Design review of a minibinder against a putative NAD(P)H nitroreductase

The target is a putative NAD(P)H nitroreductase from Oceanospirillaceae, or possibly one domain of it.

Target sequence: MEALELLTSRVSIPKLRAPAPSKDVMAQCYQAAMRAPDHGRLKPWRFIHIEGDGLDRLGQLYLDAENFDSVKDAGIEVSEVRQQKLLSMPKRAPLIVIVVAKVEQHPKVPREEQLMAAACAAYGLSVAVYDQGFGCMWRTGELAYHPLVKTGLELEENEEIVGYLYIGTPDCRPKTPKPEDLSQFVKTF

The site is largely helical and was approached with a 64-residue minibinder, which presented an N-terminal loop and two helices.

Starting binder: RRGLEDYSVEDAERFFAFMAKQYEKWRRENADASERAHRAEDARFAWFARIMPRLIAELERYRQ

Here is the predicted structure of the unmutated complex.
Amino acid sequence: MEALELLTSRVSIPKLRAPAPSKDVMAQCYQAAMRAPDHGRLKPWRFIHIEGDGLDRLGQLYLDAENFDSVKDAGIEVSEVRQQKLLSMPKRAPLIVIVVAKVEQHPKVPREEQLMAAACAAYGLSVAVYDQGFGCMWRTGELAYHPLVKTGLELEENEEIVGYLYIGTPDCRPKTPKPEDLSQFVKTF
Amino acid sequence: RRGLEDYSVEDAERFFAFMAKQYEKWRRENADASERAHRAEDARFAWFARIMPRLIAELERYRQ
Repeated sequence: MEALELLTSRVSIPKLRAPAPSKDVMAQCYQAAMRAPDHGRLKPWRFIHIEGDGLDRLGQLYLDAENFDSVKDAGIEVSEVRQQKLLSMPKRAPLIVIVVAKVEQHPKVPREEQLMAAACAAYGLSVAVYDQGFGCMWRTGELAYHPLVKTGLELEENEEIVGYLYIGTPDCRPKTPKPEDLSQFVKTF
Repeated sequence: RRGLEDYSVEDAERFFAFMAKQYEKWRRENADASERAHRAEDARFAWFARIMPRLIAELERYRQ
């Protein structure tokens, strides 16, 4: 797809099904993500690639975090319906890529620039996946950033989750984006 | 959205103890389960026993 057409037509795809992109397709998409602008050439990101049984483990980790909060708060027992929802939540796509920011102390590159570079890598990955005929939805959620989830994913203390990219074959009609009124966003200095 | 600031060391210790009790309960109630079922449950708790000390240590450092 021509680059400007891709960038102006890309939409998030909330309904996804199997198959996930092949290993070879994903390798190309990861290479595209590596091109993110990066002050100091720090490459302050990494990717956690989750499919197959890993999706079940992620769902269990979400349930563990909910049970943790239930025990902490002496609250309502987690219902069977809620448990099944949590266990199935990662399976809304055949692939999840978690984009992690690797934030380091640096004399010239502040934390915020490293986080922004990792977000650019996440966006670059989503664009490349879309170019290859797949859909992507960048999701967040209250449990997605839970400390037990981060620890269970073996994140280091200097690492932060940028986002969860749900990736798969589109299972809905993509909306065609309308041109925006740029006068509300662009001003001349 | 919850982060380290919302949890104490005691919160994580209580949850770890709770999970240990749930694991022991499962073993008692499912003593006749298959070897495969036992290996899966043992592996899950072994993983949990590796992860919870890391979370506790992180909370200890954050609270200092």

On the target, the site combined nonpolar side chains (L61, F68, V71, P147, L148) with charged ones (D64, D69, K72, D73, E157). All structures and binding outcomes here were computed, and none was measured. Each mutant was made from the best design so far, the template, which stayed in place unless a replacement is stated. Changes always refer to binder residues.

Mutant 1. Y7A/A12V/R61K changed the loop tyrosine, which lay against target F68, D69, K72, H146 and P147 and hydrogen-bonded to D69 and H146. A12 in helix 1 touched target F68, and R61 in helix 2 paired with target E157. The predicted effect was strongly negative, and the binder could not be placed reliably. Removing the well-connected ring is the likeliest cause, although crowding by valine may have contributed.

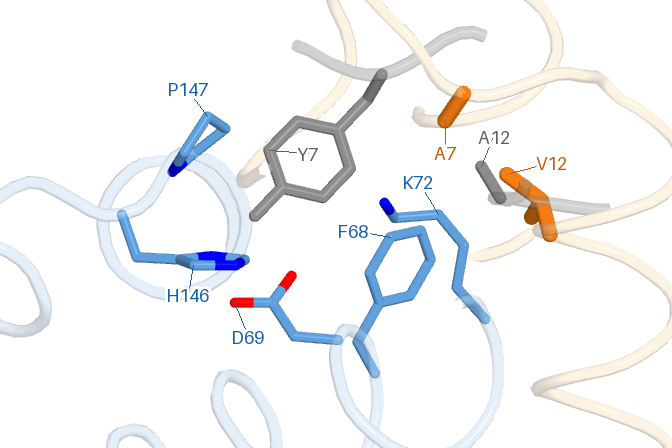
Y7A and A12V near target F68, D69, K72, H146 and P147, with old side chains gray, new ones orange and target residues blue. These views use one predicted model apiece and draw its polar contacts as dashes; the discussion ignores those that don't recur across predictions.

Mutant 2. Y7F/F15R/F18L removed the tyrosine hydroxyl and two helix 1 rings: F15 had rested on target N67, F68, V71 and L148, and F18 on V71. It scored far below the template, with no dependable binding geometry. Phenylalanine cannot make the hydroxyl's hydrogen bonds, and arginine would bring charge into a mostly nonpolar patch, so either could be responsible.

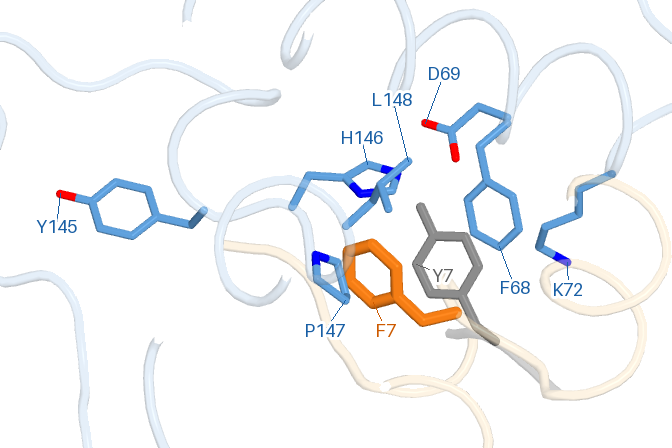
Y7F, laid onto the earlier design's pose, near target F68, D69, K72, H146 and P147.

Mutant 3. E35P/A37E/H38Q altered helix 2 positions that had no lasting contact with the target. The changes were predicted to be neutral. The new residues also stayed clear, which probably explains the tolerance, although binder A12 lost target F68 and binder R61 no longer packed on target E157.

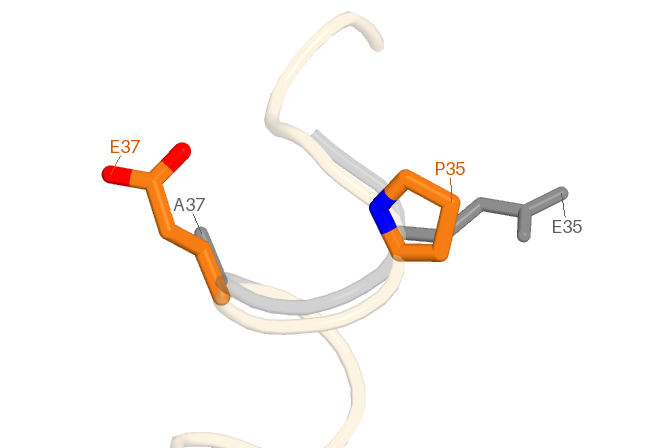
E35P and A37E, with no target residue close enough to be drawn.

Mutant 4. G3F/D11N/L55H changed a loop glycine that grazed target P147, a helix 1 aspartate that touched target F68 and formed a salt bridge with K72, and a helix 2 leucine seated on target P147, L148 and T151. The combination was computed to be highly unfavorable and gave no trustworthy complex. Plausible costs include the lost charge pair, a polar ring on a nonpolar surface, and bulk in place of a flexible glycine.

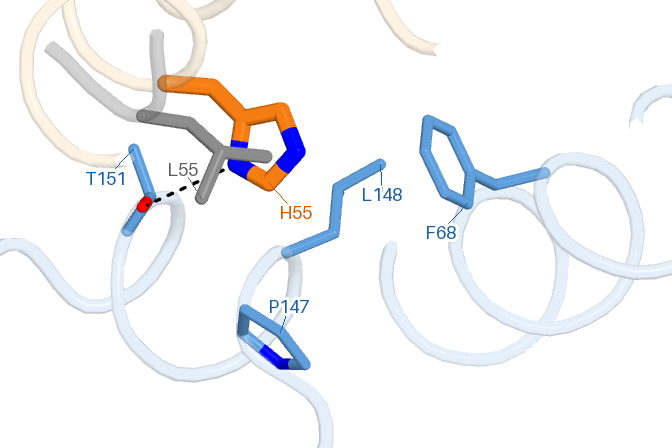
L55H near target F68, P147, L148 and T151.

Mutant 5. R2Y/D6Q/F48Y replaced a loop arginine paired with target D69 and D73, a loop aspartate that brushed target K72, and a helix 2 ring resting on target D64. The predicted effect was negative. Binder Y2 moved to target Y145, Q6 still only brushed K72, and Y48 hydrogen-bonded to target D64 and reached L148. These contacts apparently did not make up for the salt bridges lost by binder positions 2 and 11.

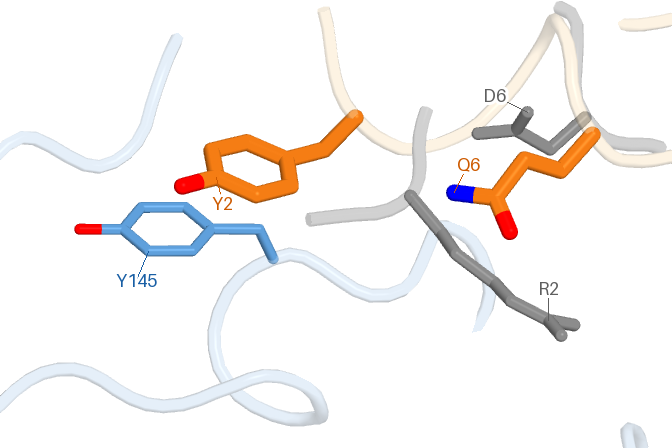
R2Y and D6Q with target Y145, the old binder laid onto the new pose.

Mutant 6. In R14M/W47Y/R54Y, the helix 1 and helix 2 arginines had hydrogen-bonded to the target backbone at V71 and L155, respectively, and W47 in helix 2 had covered target L61 and G152. The mutant scored far below the template. M14 had no stable partner, Y54 only grazed target T151, and Y47 hydrogen-bonded to the target G152 backbone but left L61. The smaller ring may have covered too little nonpolar surface, though the lost arginine bonds offer another explanation.

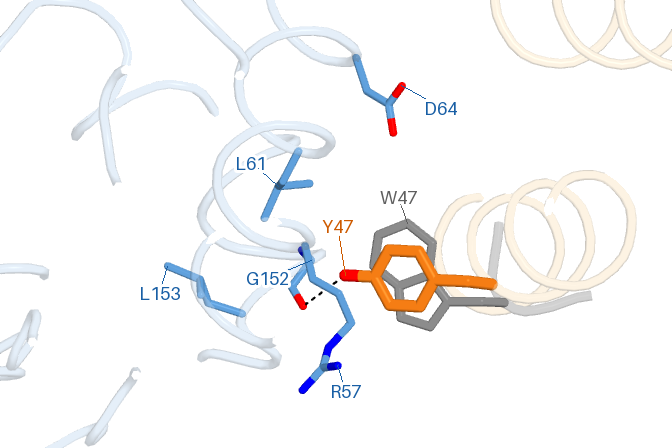
W47Y near target R57, L61, D64, G152 and L153.

Mutant 7. D6Y/I51N/E58H changed the loop aspartate beside target K72, a helix 2 isoleucine lightly touching target L148, T151 and G152, and a helix 2 glutamate lying against the like-charged target E157. It scored about level with the template. Y6, N51 and H58 settled on target K72, T151 and E157, respectively. Any relief of repulsion may have been offset as binder F15 lost target L148 and binder W47 traded G152 for L148.

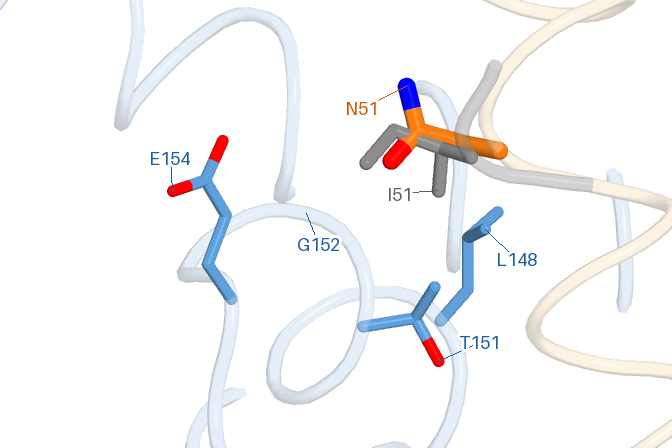
I51N near target L148, T151, G152 and E154.

Mutant 8. Y7I/F18Y/I51Q replaced the hydrogen-bonding loop tyrosine, the ring on target V71 and the isoleucine near target T151. These changes were predicted to be strongly deleterious. I7 kept target F68, K72 and P147 but lost D69 and H146, and binder R2 also let go of D69. Y18 stayed on V71, while Q51 only skimmed target T151 and E154. The loop's missing polar contacts seem the best explanation.

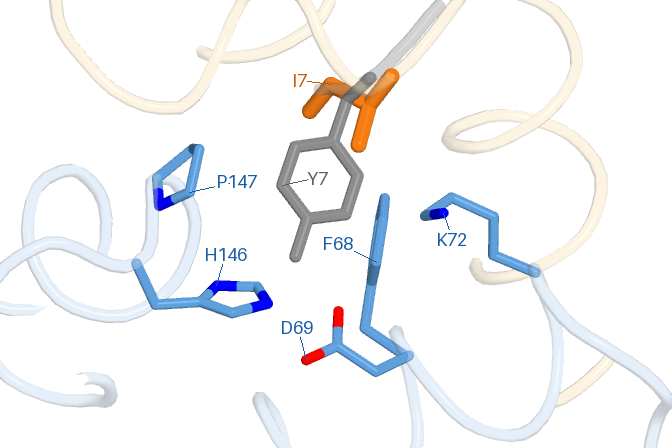
Y7I near target F68, D69, K72, H146 and P147.

Mutant 9. F15M/F48M/L55M put methionine in place of the ring on target N67, F68, V71 and L148, the ring on target D64, and the leucine on target P147, L148 and T151. The predicted effect was large and negative. M15 lost V71 and L148 and shifted toward D64, M48 scarcely reached D64, and M55 added F68. The salt bridge from binder D11 to target K72 also disappeared. Nonpolar character alone was evidently insufficient, perhaps because flexible chains fill this surface less well.

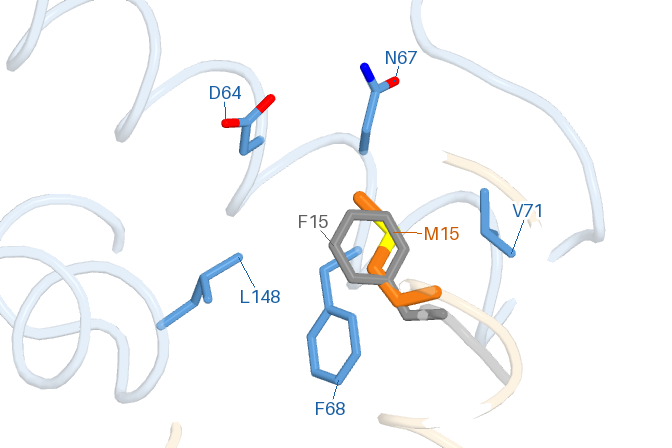
F15M near target D64, N67, F68, V71 and L148.

Mutant 10. R44E/F48V/I51A changed the helix 2 arginine that touched target Q60 and paired with D64, the ring on D64, and the lightly engaged isoleucine. The set was computed to be neutral. E44 kept Q60 but faced D64 with a like charge, V48 lost contact, and A51 grazed target L148 and T151. That so much could be given up suggests that the contacts around D64 contributed little, though new packing by binder F18 on target E77 and W47 on target L148 may have compensated.

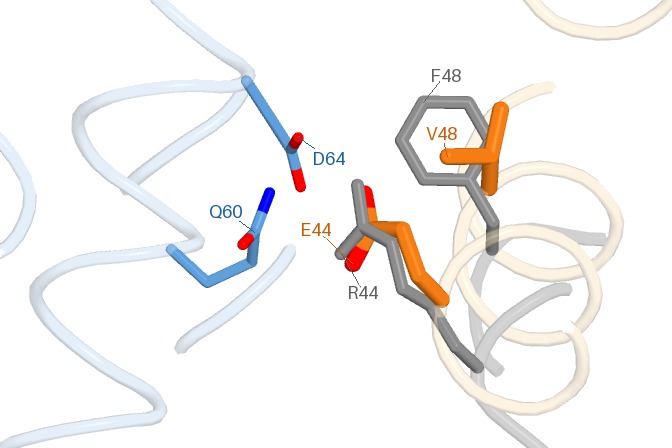
R44E and F48V near target Q60 and D64.

Mutant 11. R1W/Y7K/L55T replaced the terminal arginine on target Y145, the tyrosine bonded to target D69 and H146, and the leucine on target P147, L148 and T151. It scored below the template. W1 moved to target R111, L115 and E160. K7 retained much of the tyrosine's packing and paired with D69, while T55 hydrogen-bonded to T151 but lost L148. Lysine may have been a partial substitute, but binder R2 and D11 lost their salt bridges to target D69 and K72.

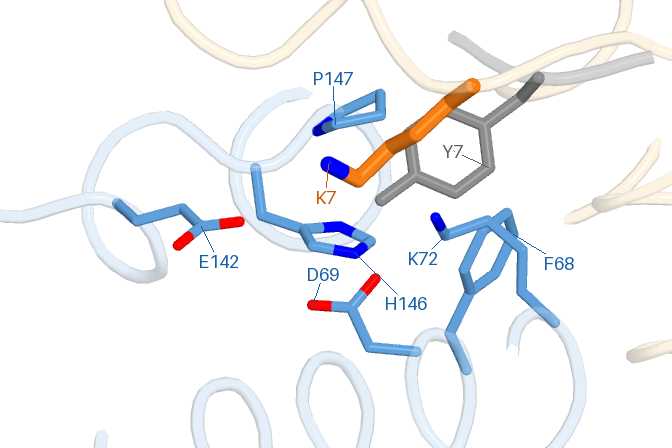
Y7K near target F68, D69, K72, E142, H146 and P147.

Mutant 12. R1A/L4I/D11L changed the loop residues on target Y145 and P147, along with the aspartate paired with target K72. The result was computed to be very unfavorable. A1 lost contact and I4 hardly reached P147. L11 lay against target F68, V71 and K72 but could not balance the lysine's charge. A looser loop may have added to the cost, since binder R2 also left target D69.

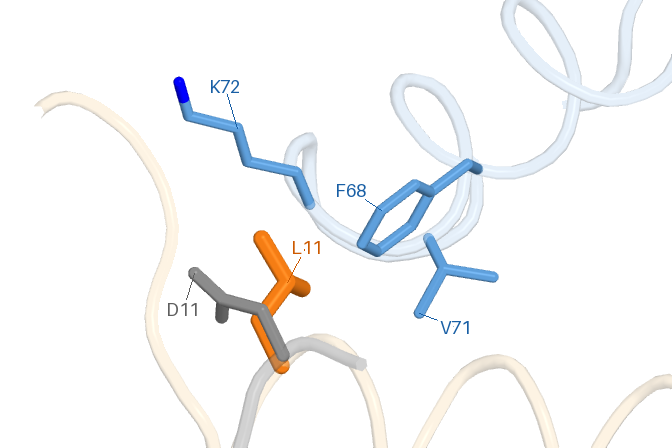
D11L near target F68, V71 and K72.

Mutant 13. R2I/Y7E/A12L replaced the arginine paired with target D69 and D73, the tyrosine bonded to D69 and H146, and the alanine against target F68. The predicted effect was severely negative, and the binder's placement was uncertain. Removing a positive charge and adding a negative one near D69 probably made the loop a poor electrostatic match, and leucine may have crowded F68.

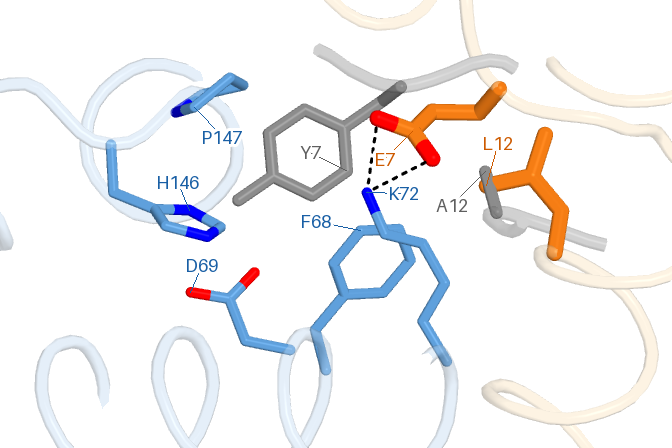
Y7E and A12L near target F68, D69, K72, H146 and P147.

Mutant 14. R1S/L55Y/E58Y changed the arginine on target Y145, the leucine on target P147, L148 and T151, and the glutamate beside target E157. It scored far below the template. S1 made no lasting contact, Y58 lay on E157, and Y55 kept the leucine's partners while adding target F68. Binder Y7, however, lost target H146 and P147, suggesting that the larger ring at 55 displaced it.

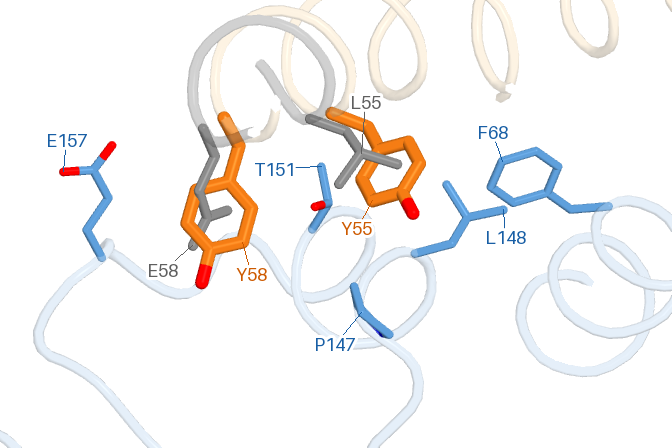
L55Y and E58Y near target F68, P147, L148, T151 and E157.

Mutant 15. R2Y/D11Y/F15L removed the charged partners of target D69, D73 and K72, plus the ring spanning target N67, F68, V71 and L148. The changes were predicted to be highly deleterious. Y2 found no stable partner, Y11 touched F68 and K72 without a salt bridge, and L15 reached only N67 and F68. Lost charge pairing and reduced nonpolar coverage could both have mattered.

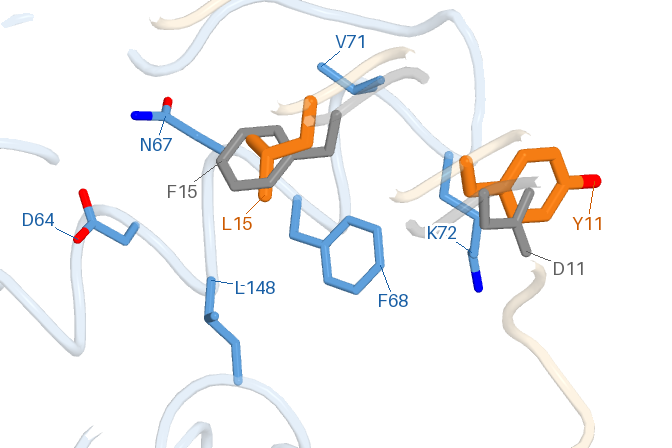
F15L and D11Y near target D64, N67, F68, V71, K72 and L148.

Mutant 16. D11E/R50E/R54K changed the aspartate on target F68 and K72, a helix 2 arginine with no steady partner, and the arginine bonded to the target L155 backbone. The predicted effect was positive, and this mutant became the template. E11 kept the K72 salt bridge but left F68, E50 remained free, and K54 lightly touched target T151 and E154. Binder F18 and M19 reached target E77 and W47 reached target R57, while binder R44 lost its bridge to target D64. The longer acid may have let helix 1 settle differently, but no single change can be credited.

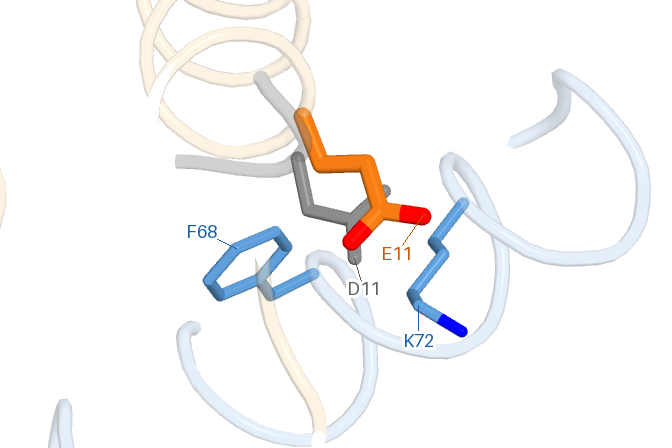
D11E near target F68 and K72.

Mutant 17. F18H/I51T/A57G changed the ring now on target V71 and E77, the isoleucine now packed on target L148, T151 and G152, and a helix 2 alanine without a steady partner. It scored below the new template. H18 kept only V71, T51 kept only T151, G57 stayed free, and binder E11 lost its bridge to target K72. Thinner packing or glycine's weak helix preference might be responsible, though smaller or polar residues at 51 had been tolerated in mutants 7 and 10.

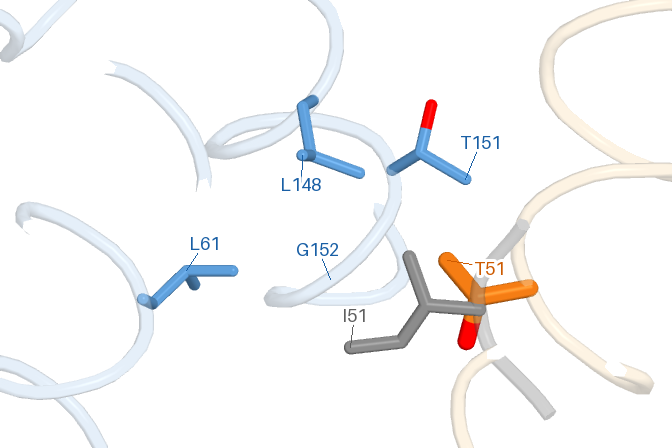
I51T near target L61, L148, T151 and G152.

Mutant 18. F18H/Q22K/P53T changed the ring on target V71 and E77, a helix 1 glutamine hydrogen-bonded to E77, and a helix 2 proline with no steady contact. The combination was computed to be favorable and became the template. H18 kept both partners and hydrogen-bonded to E77, K22 formed a salt bridge with E77, and T53 stayed free. Complementing that acid probably helped, and removing proline may have regularized helix 2. Because F18H also appeared in mutant 17, any benefit from it seems to depend on the accompanying changes.

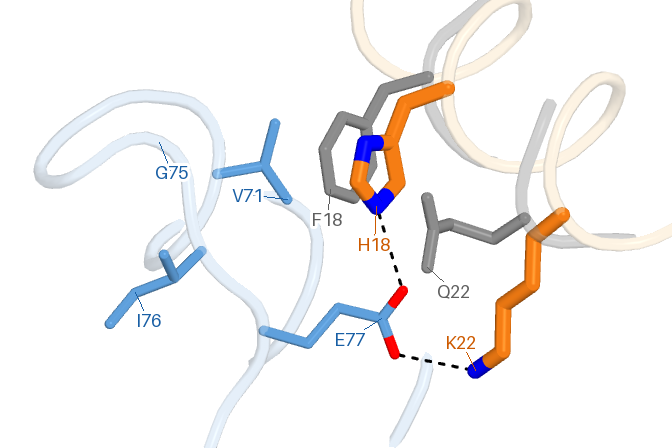
F18H and Q22K near target V71, G75, I76 and E77.

Mutant 18 was the best design overall, carrying D11E/F18H/Q22K/R50E/P53T/R54K. It scored far above the starting binder, with a confidently predicted interface.

Final binder: RRGLEDYSVEEAERFFAHMAKKYEKWRRENADASERAHRAEDARFAWFAEIMTKLIAELERYRQ

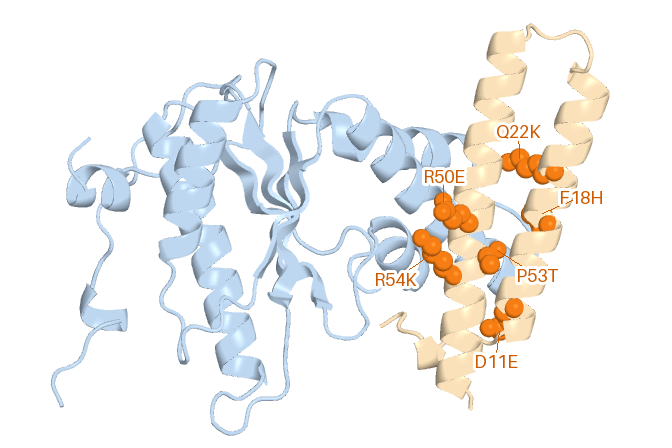
The final complex, with the target pale blue, the binder pale orange and side chains that differ from the start as orange spheres.

The predictions favor a binder that covers target F68, V71, P147 and L148 with well-fitted side chains. Binder Y7 supplied both a ring and hydrogen bonds to target D69 and H146, F15 spanned target N67, F68 and V71, and L55 sat on P147 and L148. Every mutant altering one of these scored below its template, even with similar replacements, although none was changed alone. Binder L4 on target P147, W47 on target R57 and L61, and I51 on target L148, T151 and G152 extended the packing.

Around this core, the predictions favor complementary polar groups: arginine at binder position 2 for target D69 and D73, an acid at 11 near target K72, histidine at 18 with lysine at 22 for target E77, and lysine at 54 for target E154. In the final model K54 formed that salt bridge, whereas E11 only packed against K72. Binder positions 35, 37, 38, 44 and 48 appeared more forgiving. The computed results argue against losing the tyrosine at 7, placing charge or a non-aromatic chain at 15, enlarging 55 or making it polar, and removing the charges at 2 and 11.